# Mutating an antibody Fv against an Ilumatobacter ABM domain

The target is an ABM domain-containing protein from Ilumatobacter.

Target sequence: MTLMLAHEDYVQRGRRNYGQIMLIVAGSIITESGGREPFFNAVQPMVSATREEPGCHEYAFTPDPTDDNRVLLYELWEDQAALDRHFSSAHMADWQEKRKCLAIARASIKKYTISSVADLG

Starting Fv, numbered sequentially along each chain: VH: QVQLVQSGAEVKKPGSSVKVSCKASGGTSSDYTISWVRQAPGQGLEWMGGIILYFGIANYAQKFQGRVTITADESTSTAYMELSSLRSEDTAVYYCAREGQDPDGSEYFDVWGQGTMVTVSS VL: QSVLTQPPSVSGAPGQRVTISCTGGNSNIVSDEGFHWYQQLPGAAPKLLIYGNDERASGVPDRFSGSQSGTSASLAITGLQADDEADYYCQSDDDKTASHFFGGGTQLTVL

Predicted starting complex, target first:
């Protein structure tokens, strides 16, 4: 019984880190020719504000090094509630207005519910 | 659960425009896509385009590029589809549909609006 | 030309099994995310039946099943009932163009 009790105590201390199901939002945005730099300039205030949000673990827009019209997107969120607050934020509303002036051709963006995580580094 | 409620039927003249609304209710998330699918009388389903609510970015089917504009008002959870330069062959039922929140990122339509009949006649 | 090909109609008697095929003609649009299937009852909006080739939507009885082989998908309906008389559509996607494609539809008649 002593080993079982010690195991339960260890598991309880680790439970704050286990079973937390995080979300990935990832994909790509394709701009018209010459549209990628204006896109990055316009998105910077939203990126900066979003990285300050509770529950935002990663928030990045990066250029595809092999396609001058492609922007790669990666977000890591603590839970759906954090993502919902982000979507309702003032900086997202500002982004929605700025986006209307950008030369965006299309986007493919998905939300992934993480079922497991293995640390590779 | 989530419901999509569309604006009412419209009768339009050739050359005019129509704007159909699609309001999402009963849900809490805005991290999905609202698509527009039309169906002419006796015909099949035809995807027109969709808007990624999270980013306000619309994708369009090539056939409708230049004639359709899809927008959203995130604060009211409402998407809009505007089709311009209407012709008689645009007579159809126009559906909005939500793209599912499948964990593997699949792109299927799990919730559909009731449809909006648009009739284009002289 | 149609991207996804379905037979225009199929029929079966009550209690029988029918299958509806869906074949991609262009390999670029037969996605790794699979095929999806919709039922449209007369006068109604479409309703999701199957997603990701073989996953049943909530409330869909297990007599509806889906499968995929290569660039083709199949919807099977066993224990056919009069209420199954409807139009059925398959769907696939092309992530490169961020587009969705429906098959032409299959009218199921229950005789």
């Amino acid at each position: 019984m002593t080993l079982m009790l010690a195991h339960e105590d260890y598991v309880q201390r680790g439970r704050r880190n286990y079973g937390q199901i995080m979300l990935i939002v990832a994909g790509s945005i394709i701009t018209e020719s010459g549209g990628r730099e204006p896109f990055f300039n316009a998105v910077q205030p939203m990126v900066s504000a979003t990285r300050e949000e509770p529950g935002c673990h990663e928030y990045a827009f990066t250029p595809d090094p092999t396609d001058d019209n492609r922007v790669l997107l990666y977000e890591l969120w603590e839970d759906q509630a954090a993502l919902d607050r982000h979507f309702s934020s003032a900086h997202m509303a500002d982004w929605q207005e700025k986006r209307k002036c950008l030369a965006i051709a299309r986007a493919s963006i998905k939300k992934y519910t993480i079922s497991s995580v293995a640390d590779l580094g | 659960q989530v419901q999509l409620v569309q604006s009412g039927a419209e009768v339009k003249k050739p050359g005019s425009s129509v704007k159909v609304s699609c309001k999402a209710s009963g849900g809490t998330s805005s991290d999905y896509t609202i698509s527009w699918v039309r169906q002419a009388p006796g015909q099949g389903l035809e995807w027109m385009g969709g808007i990624i609510l999270y980013f306000g970015i619309a994708n369009y089917a090539q056939k409708f590029q230049g004639r359709v504009t899809i927008t959203a008002d995130e604060s009211t959870s409402t998407a809009y589809m505007e089709l311009s330069s209407l012709r008689s062959e645009d007579t159809a039922v126009y559906y909005c549909a939500r793209e599912g929140q499948d964990p593997d990122g699949s792109e299927y339509f799990d919730v559909w609006g009731q449809g909006t009949m648009v009739t284009v006649s002289s | 030309q149609s991207v996804l090909t379905q037979p225009p109609s199929v029929s079966g008697a009550p209690g029988q099994r029918v299958t509806i095929s869906c074949t991609g003609g262009n390999s670029n649009i037969v996605s790794d995310e699979g095929f999806h299937w919709y039922q449209q009852l007369p006068g109604a909006a479409p309703k999701l039946l199957i997603y990701g080739n073989d996953e049943r939507a909530s409330g869909v009885p297990d007599r509806f099943s889906g499968s995929q082989s290569g660039t083709s998908a199949s919807l099977a309906i066993t224990g056919l009932q009069a209420d199954d008389e409807a139009d059925y559509y398959c769907q696939s996607d092309d992530d490169k163009t961020a587009s969705h494609f429906f098959g032409g539809g299959t009218q199921l008649t229950v005789l």

All structures here are computed, and every verdict on binding comes from those models rather than from measurement.

## Step 1: heavy-chain I52P and light-chain E33G

I52, in CDR-H2, rests against target A107, and E33, in CDR-L1, forms a salt bridge with target K110. Does the I52P/E33G variant outperform the starting design at binding?

Prediction: No, it underperforms badly, and no reliable complex emerges. Proline may distort the loop, while glycine gives up a charge pair.

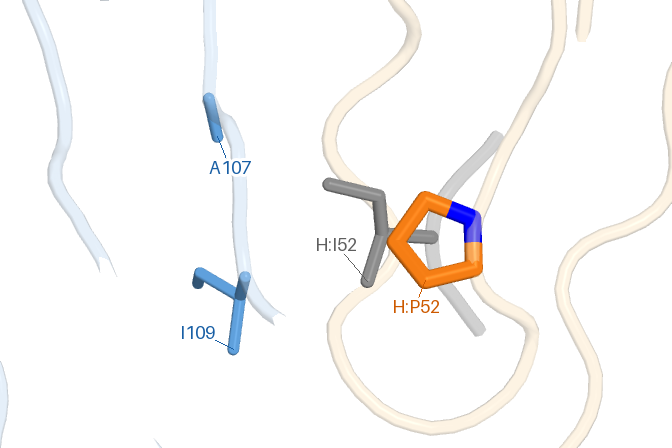
Heavy-chain I52P beside target A107 and I109, with the old side chain gray, the new one orange and target residues blue. Here and below, any dashes link polar atoms that lie close in one sampled model; the text follows the consensus of the predictions, so the two can differ.

## Step 2: heavy-chain I52A and N59Q

I52 touches target A107, while N59, also in CDR-H2, lies against target R106 and hydrogen-bonds to the A107 backbone. Do these mutations hurt binding?

Prediction: Yes, severely, leaving the pose uncertain. Alanine offers less packing surface, and the longer glutamine may misplace the hydrogen bond.

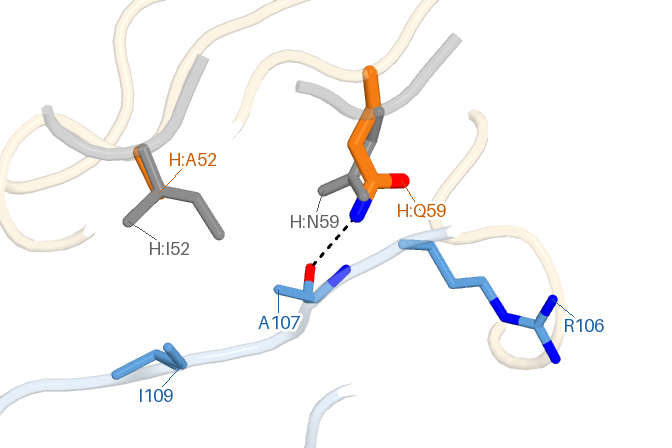
Heavy-chain N59Q and I52A with target R106, A107 and I109.

## Step 3: heavy-chain F55T and G105Q

F55, in CDR-H2, nestles against target F61, L73 and I109; G105, in CDR-H3, grazes target K110. What do these mutations do to affinity?

Prediction: They reduce it. T55 keeps I109 and makes a backbone hydrogen bond to target R99, but loses F61 and L73. Q105 finds no lasting partner, and heavy-chain Y54 loses target M92 and Q96. Threonine is probably too small and polar for this hydrophobic patch.

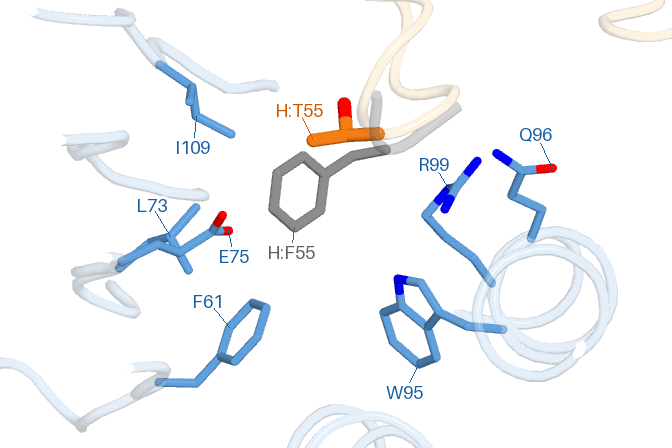
Heavy-chain F55T near target F61, L73, R99 and I109.

## Step 4: heavy-chain S30L and light-chain D95N

S30, in CDR-H1, contacts target F87, and D95, in CDR-L3, is salt-bridged to target K110. Would these mutations disrupt binding?

Prediction: No, binding looks undisturbed. L30 only brushes F87, and N95 hydrogen-bonds to K110. A neutral partner may suffice because two other acidic side chains serve that lysine.

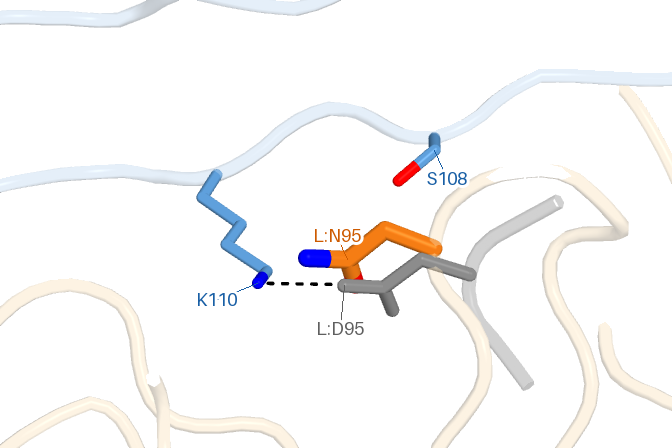
Light-chain D95N with target S108 and K110.

## Step 5: heavy-chain N59H and D102P

N59 engages target R106 and the A107 backbone, whereas D102, in CDR-H3, has no regular contact. Does this variant outperform the best design so far, still the starting one?

Prediction: No, it falls far short, with no trustworthy pose. Histidine may fit poorly where asparagine bonded, or proline may reshape CDR-H3.

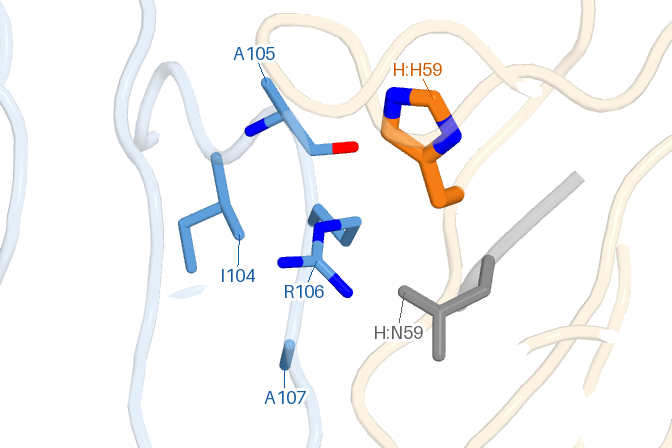
Heavy-chain N59H near target R106 and A107.

## Step 6: heavy-chain S29A and D104N

S29, in CDR-H1, skims target Q80 and D84, and D104, in CDR-H3, skims target Y112. Do these mutations hurt binding?

Prediction: No, it is essentially unchanged. A29 meets target F87, and N104 makes no steady contact. Heavy-chain S30 takes over the Q80 hydrogen bond from D31, which also loses packing on target K111, while heavy-chain Y54 leaves target V25. Gains and losses seem to cancel.

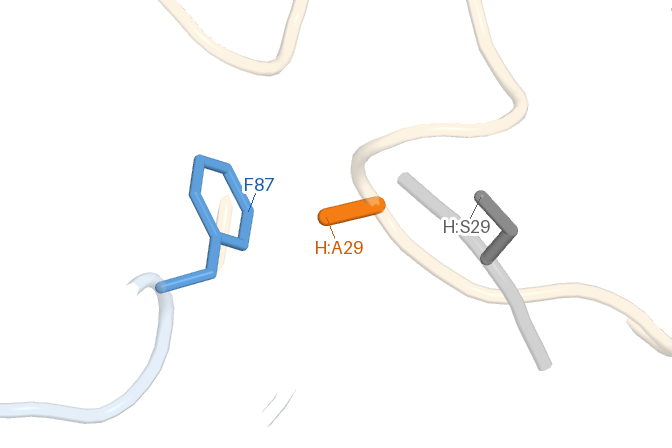
Heavy-chain S29A with target F87, the old binder overlaid on the new pose.

## Step 7: heavy-chain E107P and light-chain E55K

E107, in CDR-H3, packs against target K110 and pairs with its charge. Light-chain E55, in CDR-L2, has no stable contact. What do these mutations do to affinity?

Prediction: They leave it about the same. Neither new residue holds the target, heavy-chain Y54 loses target M92, and heavy-chain D31 nears the like-charged target D84. The remaining light-chain salt bridges to K110 may be enough.

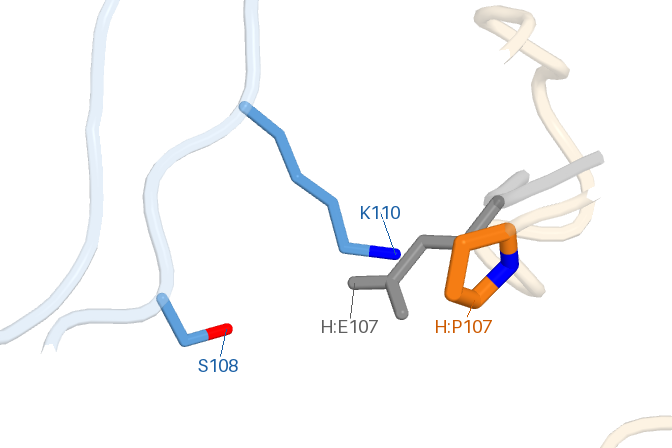
Heavy-chain E107P with target S108 and K110.

## Step 8: heavy-chain S30N and I57S

S30 touches target F87, and I57, in CDR-H2, sits among target I29, I104, R106 and A107. Would these mutations disrupt binding?

Prediction: Yes, drastically, and no convincing complex forms. Losing isoleucine's broad hydrophobic contact is the likelier cause, though S30N may contribute.

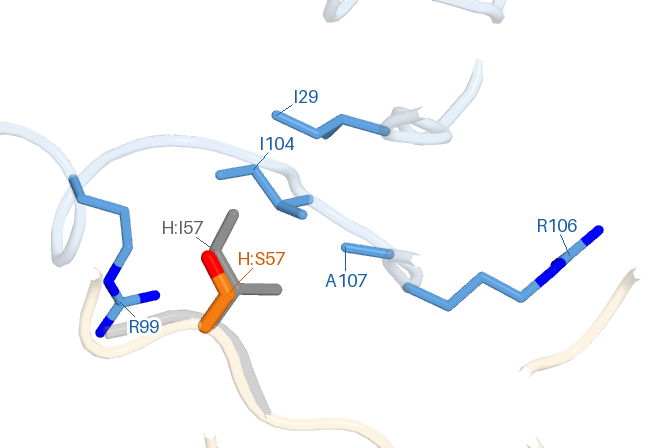
Heavy-chain I57S overlaid on the earlier design's pose, with target I29, I104, R106 and A107.

## Step 9: heavy-chain F55N and P103D

F55 covers target F61, L73 and I109, and P103, in CDR-H3, leans on target T113. Does this variant outperform the best design so far?

Prediction: No, it does much worse, and its placement is uncertain. Asparagine probably suits the nonpolar patch poorly; aspartate's share of the loss is unknown.

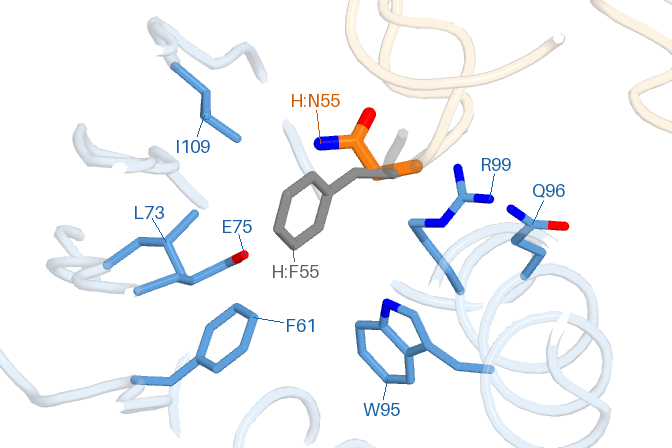
Heavy-chain F55N near target F61, L73 and I109.

## Step 10: heavy-chain I52Y and F55Y

I52 contacts target A107, and F55 contacts target F61, L73 and I109. Do these mutations hurt binding?

Prediction: No, it stays about level. Y52 lies along target A107, S108 and I109, hydrogen-bonding to the I109 backbone. Y55 keeps I109, trades F61 and L73 for target F87 and M92, and hydrogen-bonds to target E75 and, through its backbone, R99.

Meanwhile heavy-chain Y54 loses target V25 and its own E75 bond, and heavy-chain S30 leaves F87. The larger rings appear to redistribute contacts without net gain.

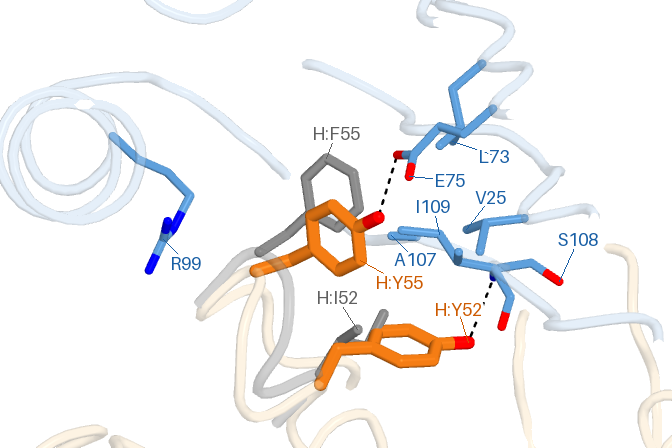
Heavy-chain F55Y and I52Y with target E75, R99, A107, S108 and I109.

## Step 11: heavy-chain F55K and N59S

F55 occupies the target's F61, L73 and I109 patch, and N59 holds target R106 and A107. What do these mutations do to affinity?

Prediction: They reduce it sharply, leaving no dependable pose. Lysine brings charge to a greasy surface, and serine may be too short to reach the A107 backbone.

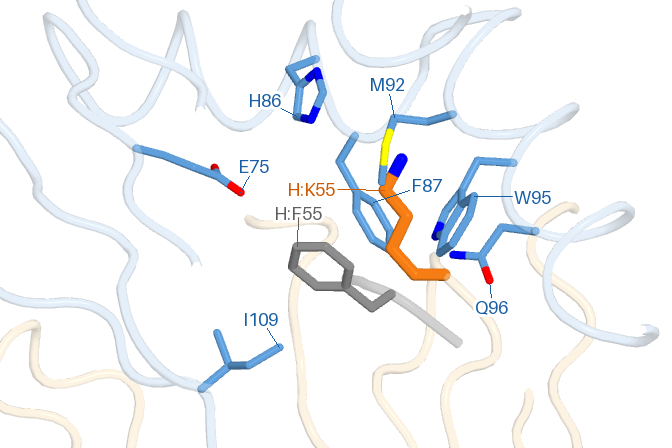
Heavy-chain F55K overlaid on the earlier design's pose, near target E75, M92, W95 and I109.

## Step 12: heavy-chain T28L and F55D

T28, in CDR-H1, just reaches target D84, while F55 presses on target F61, L73 and I109. Would these mutations disrupt binding?

Prediction: Yes, binding weakens. L28 has no steady partner. D55 retains I109 and bonds to target R99 through its backbone, but F61 and L73 are lost, and heavy-chain Y54 lets go of target F87, M92 and Q96. As with threonine, a small polar residue seems to unsettle its neighbor.

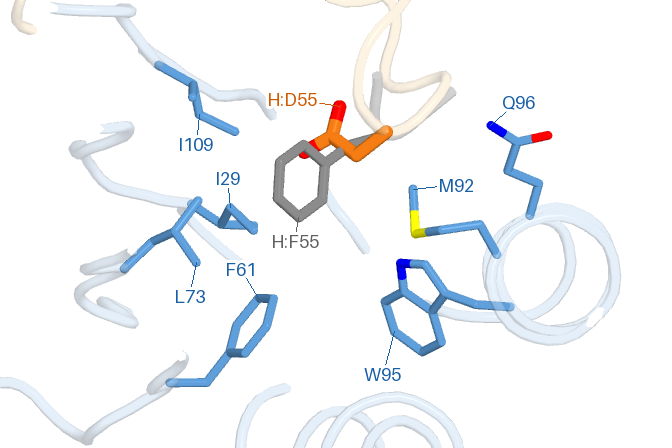
Heavy-chain F55D near target F61, L73 and I109.

## Step 13: heavy-chain F55P and N59S

F55 packs with target F61, L73 and I109, and N59 with target R106, while also bonding to A107. Does this variant outperform the best design so far?

Prediction: No, it lags far behind, without a credible pose. Proline may bend CDR-H2 and underfill the patch, but N59S, shared with step 11, could also be responsible.

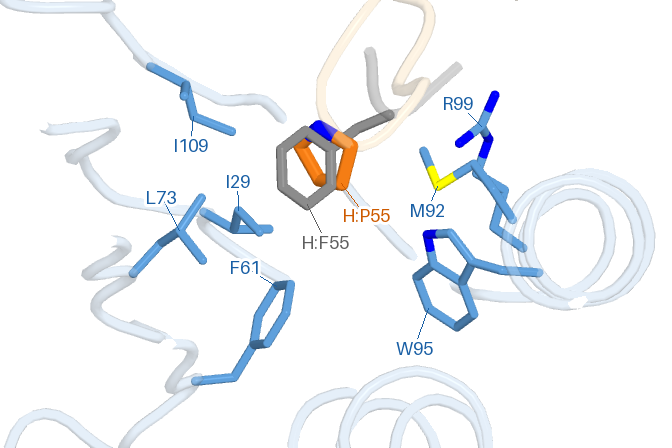
Heavy-chain F55P near target F61, L73, W95 and I109.

## Step 14: heavy-chain Y54A and I57P

Y54, in CDR-H2, packs among target V25, E75, L83, H86, F87 and M92, hydrogen-bonding to E75, H86 and, by its backbone, Q96. I57 touches target I29, I104, R106 and A107. Do these mutations hurt binding?

Prediction: Yes, greatly, and the complex cannot be placed reliably. Removing two well-connected side chains together probably strips out the interface's core.

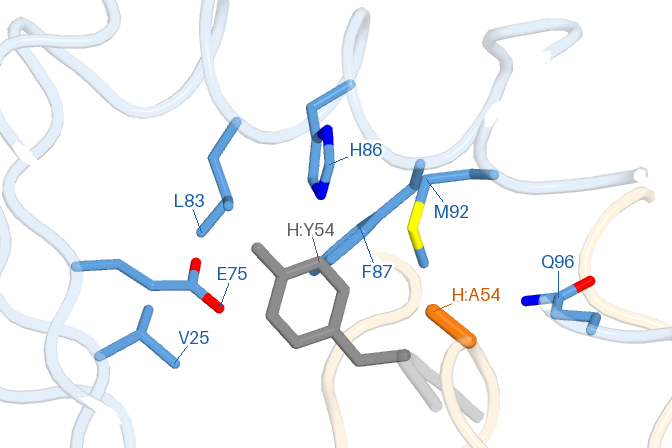
Heavy-chain Y54A with target V25, E75, H86, F87 and M92.

## Step 15: heavy-chain P103N and light-chain K96D

P103 rests on target T113, and K96, in CDR-L3, grazes target R106. What do these mutations do to affinity?

Prediction: They raise it, and both are carried forward. N103 has no lasting contact, while D96 makes a backbone hydrogen bond to R106. Replacing a positive charge with a negative one near arginine plausibly helps, although neither mutation is tested alone.

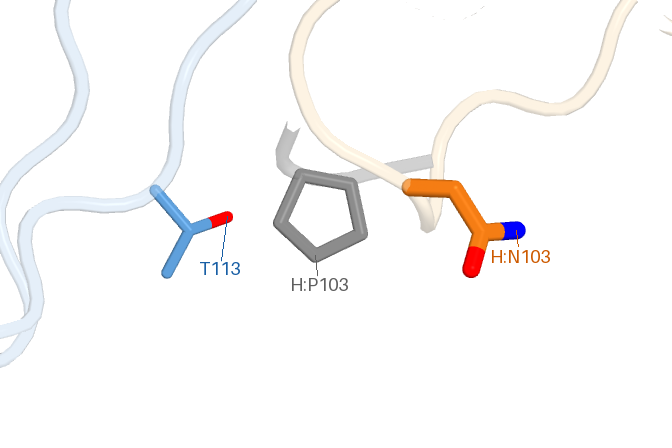
Heavy-chain P103N with target T113.

## Step 16: heavy-chain S30R and F55L

In the best design so far, S30 only brushes target F87. F55 contacts target F61, L73, W95 and I109, with a backbone hydrogen bond to R99. Would these mutations disrupt binding?

Prediction: No, they enhance it, and both are kept. R30 packs against F87. L55 gives up F61 and L73 but keeps W95, I109 and the R99 bond, adding a backbone bond to W95. Leucine may supply enough hydrophobic bulk while letting the loop settle, and arginine's long side chain may also help.

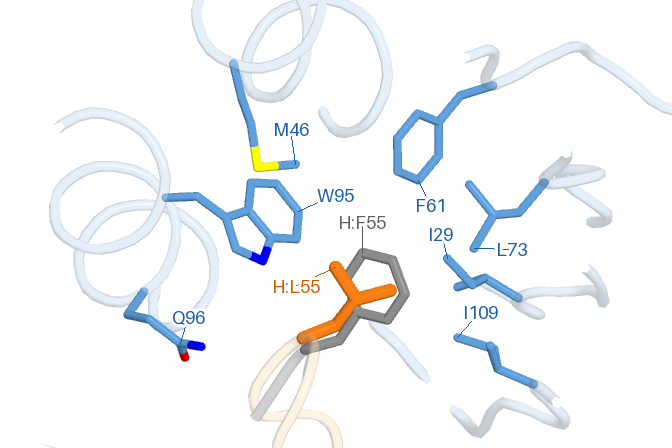
Heavy-chain F55L near target F61, L73, W95 and I109.

## Step 17: heavy-chain A58V and light-chain D32G

A58, in CDR-H2, lightly touches target A105 and R106; D32, in CDR-L1, has no stable contact. Does this variant outperform the best design so far?

Prediction: Yes, and both mutations are kept. V58 remains marginal, G32 makes no steady contact, and heavy-chain Y54 loses target V25 and E75. The contacts do not explain the gain.

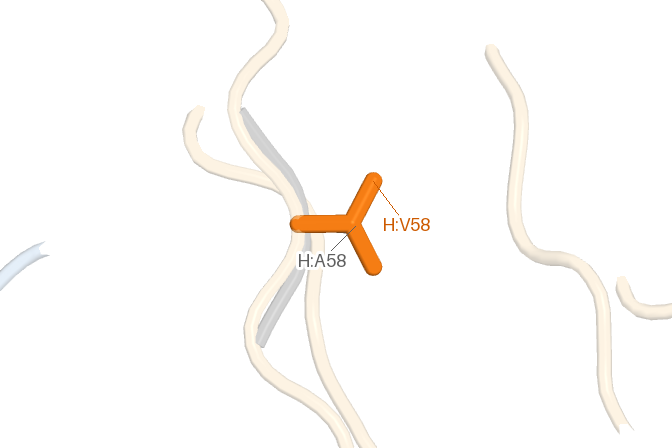
Heavy-chain A58V, with no target residue near enough to be drawn.

## The final design

The overall best carries heavy-chain S30R, F55L, A58V and P103N with light-chain D32G and K96D. It is predicted to bind far better than the start, with a confidently modelled interface.

Final sequence: VH: QVQLVQSGAEVKKPGSSVKVSCKASGGTSRDYTISWVRQAPGQGLEWMGGIILYLGIVNYAQKFQGRVTITADESTSTAYMELSSLRSEDTAVYYCAREGQDNDGSEYFDVWGQGTMVTVSS VL: QSVLTQPPSVSGAPGQRVTISCTGGNSNIVSGEGFHWYQQLPGAAPKLLIYGNDERASGVPDRFSGSQSGTSASLAITGLQADDEADYYCQSDDDDTASHFFGGGTQLTVL

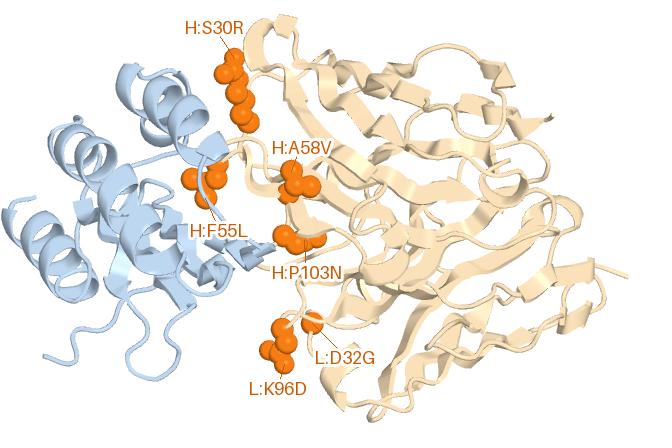
The final complex, with the target pale blue, the binder pale orange and side chains that differ from the start as orange spheres.

## What does this target want from a binder?

The predictions favor a hydrophobic CDR-H2. In the final heavy chain, Y54 meets target F87, M92 and I109, L55 meets W95, I57 meets I29, I104 and A107, and I52 meets A107. The loop's backbone hydrogen-bonds to target W95, Q96 and R99, and N59 bonds to the A107 backbone. Position 55 does best with a sizable, largely nonpolar side chain, and position 52 accepts isoleucine or tyrosine.

Around this core, the models favor acidic residues near target lysines and arginine: heavy-chain D31 at K111, heavy-chain E107 and light-chain E33 and D95 at K110, and light-chain D96 near R106. Losing the E107 or D95 charge appears tolerable. Heavy-chain R30 adds packing on target F87, and D104 bonds to target T113.

The predictions argue against proline at heavy-chain 52, 55 or 57, small polar or charged residues at 55, shrinking I52, Y54 or I57, and replacing N59. Because mutations come in pairs, each single-position preference remains an inference.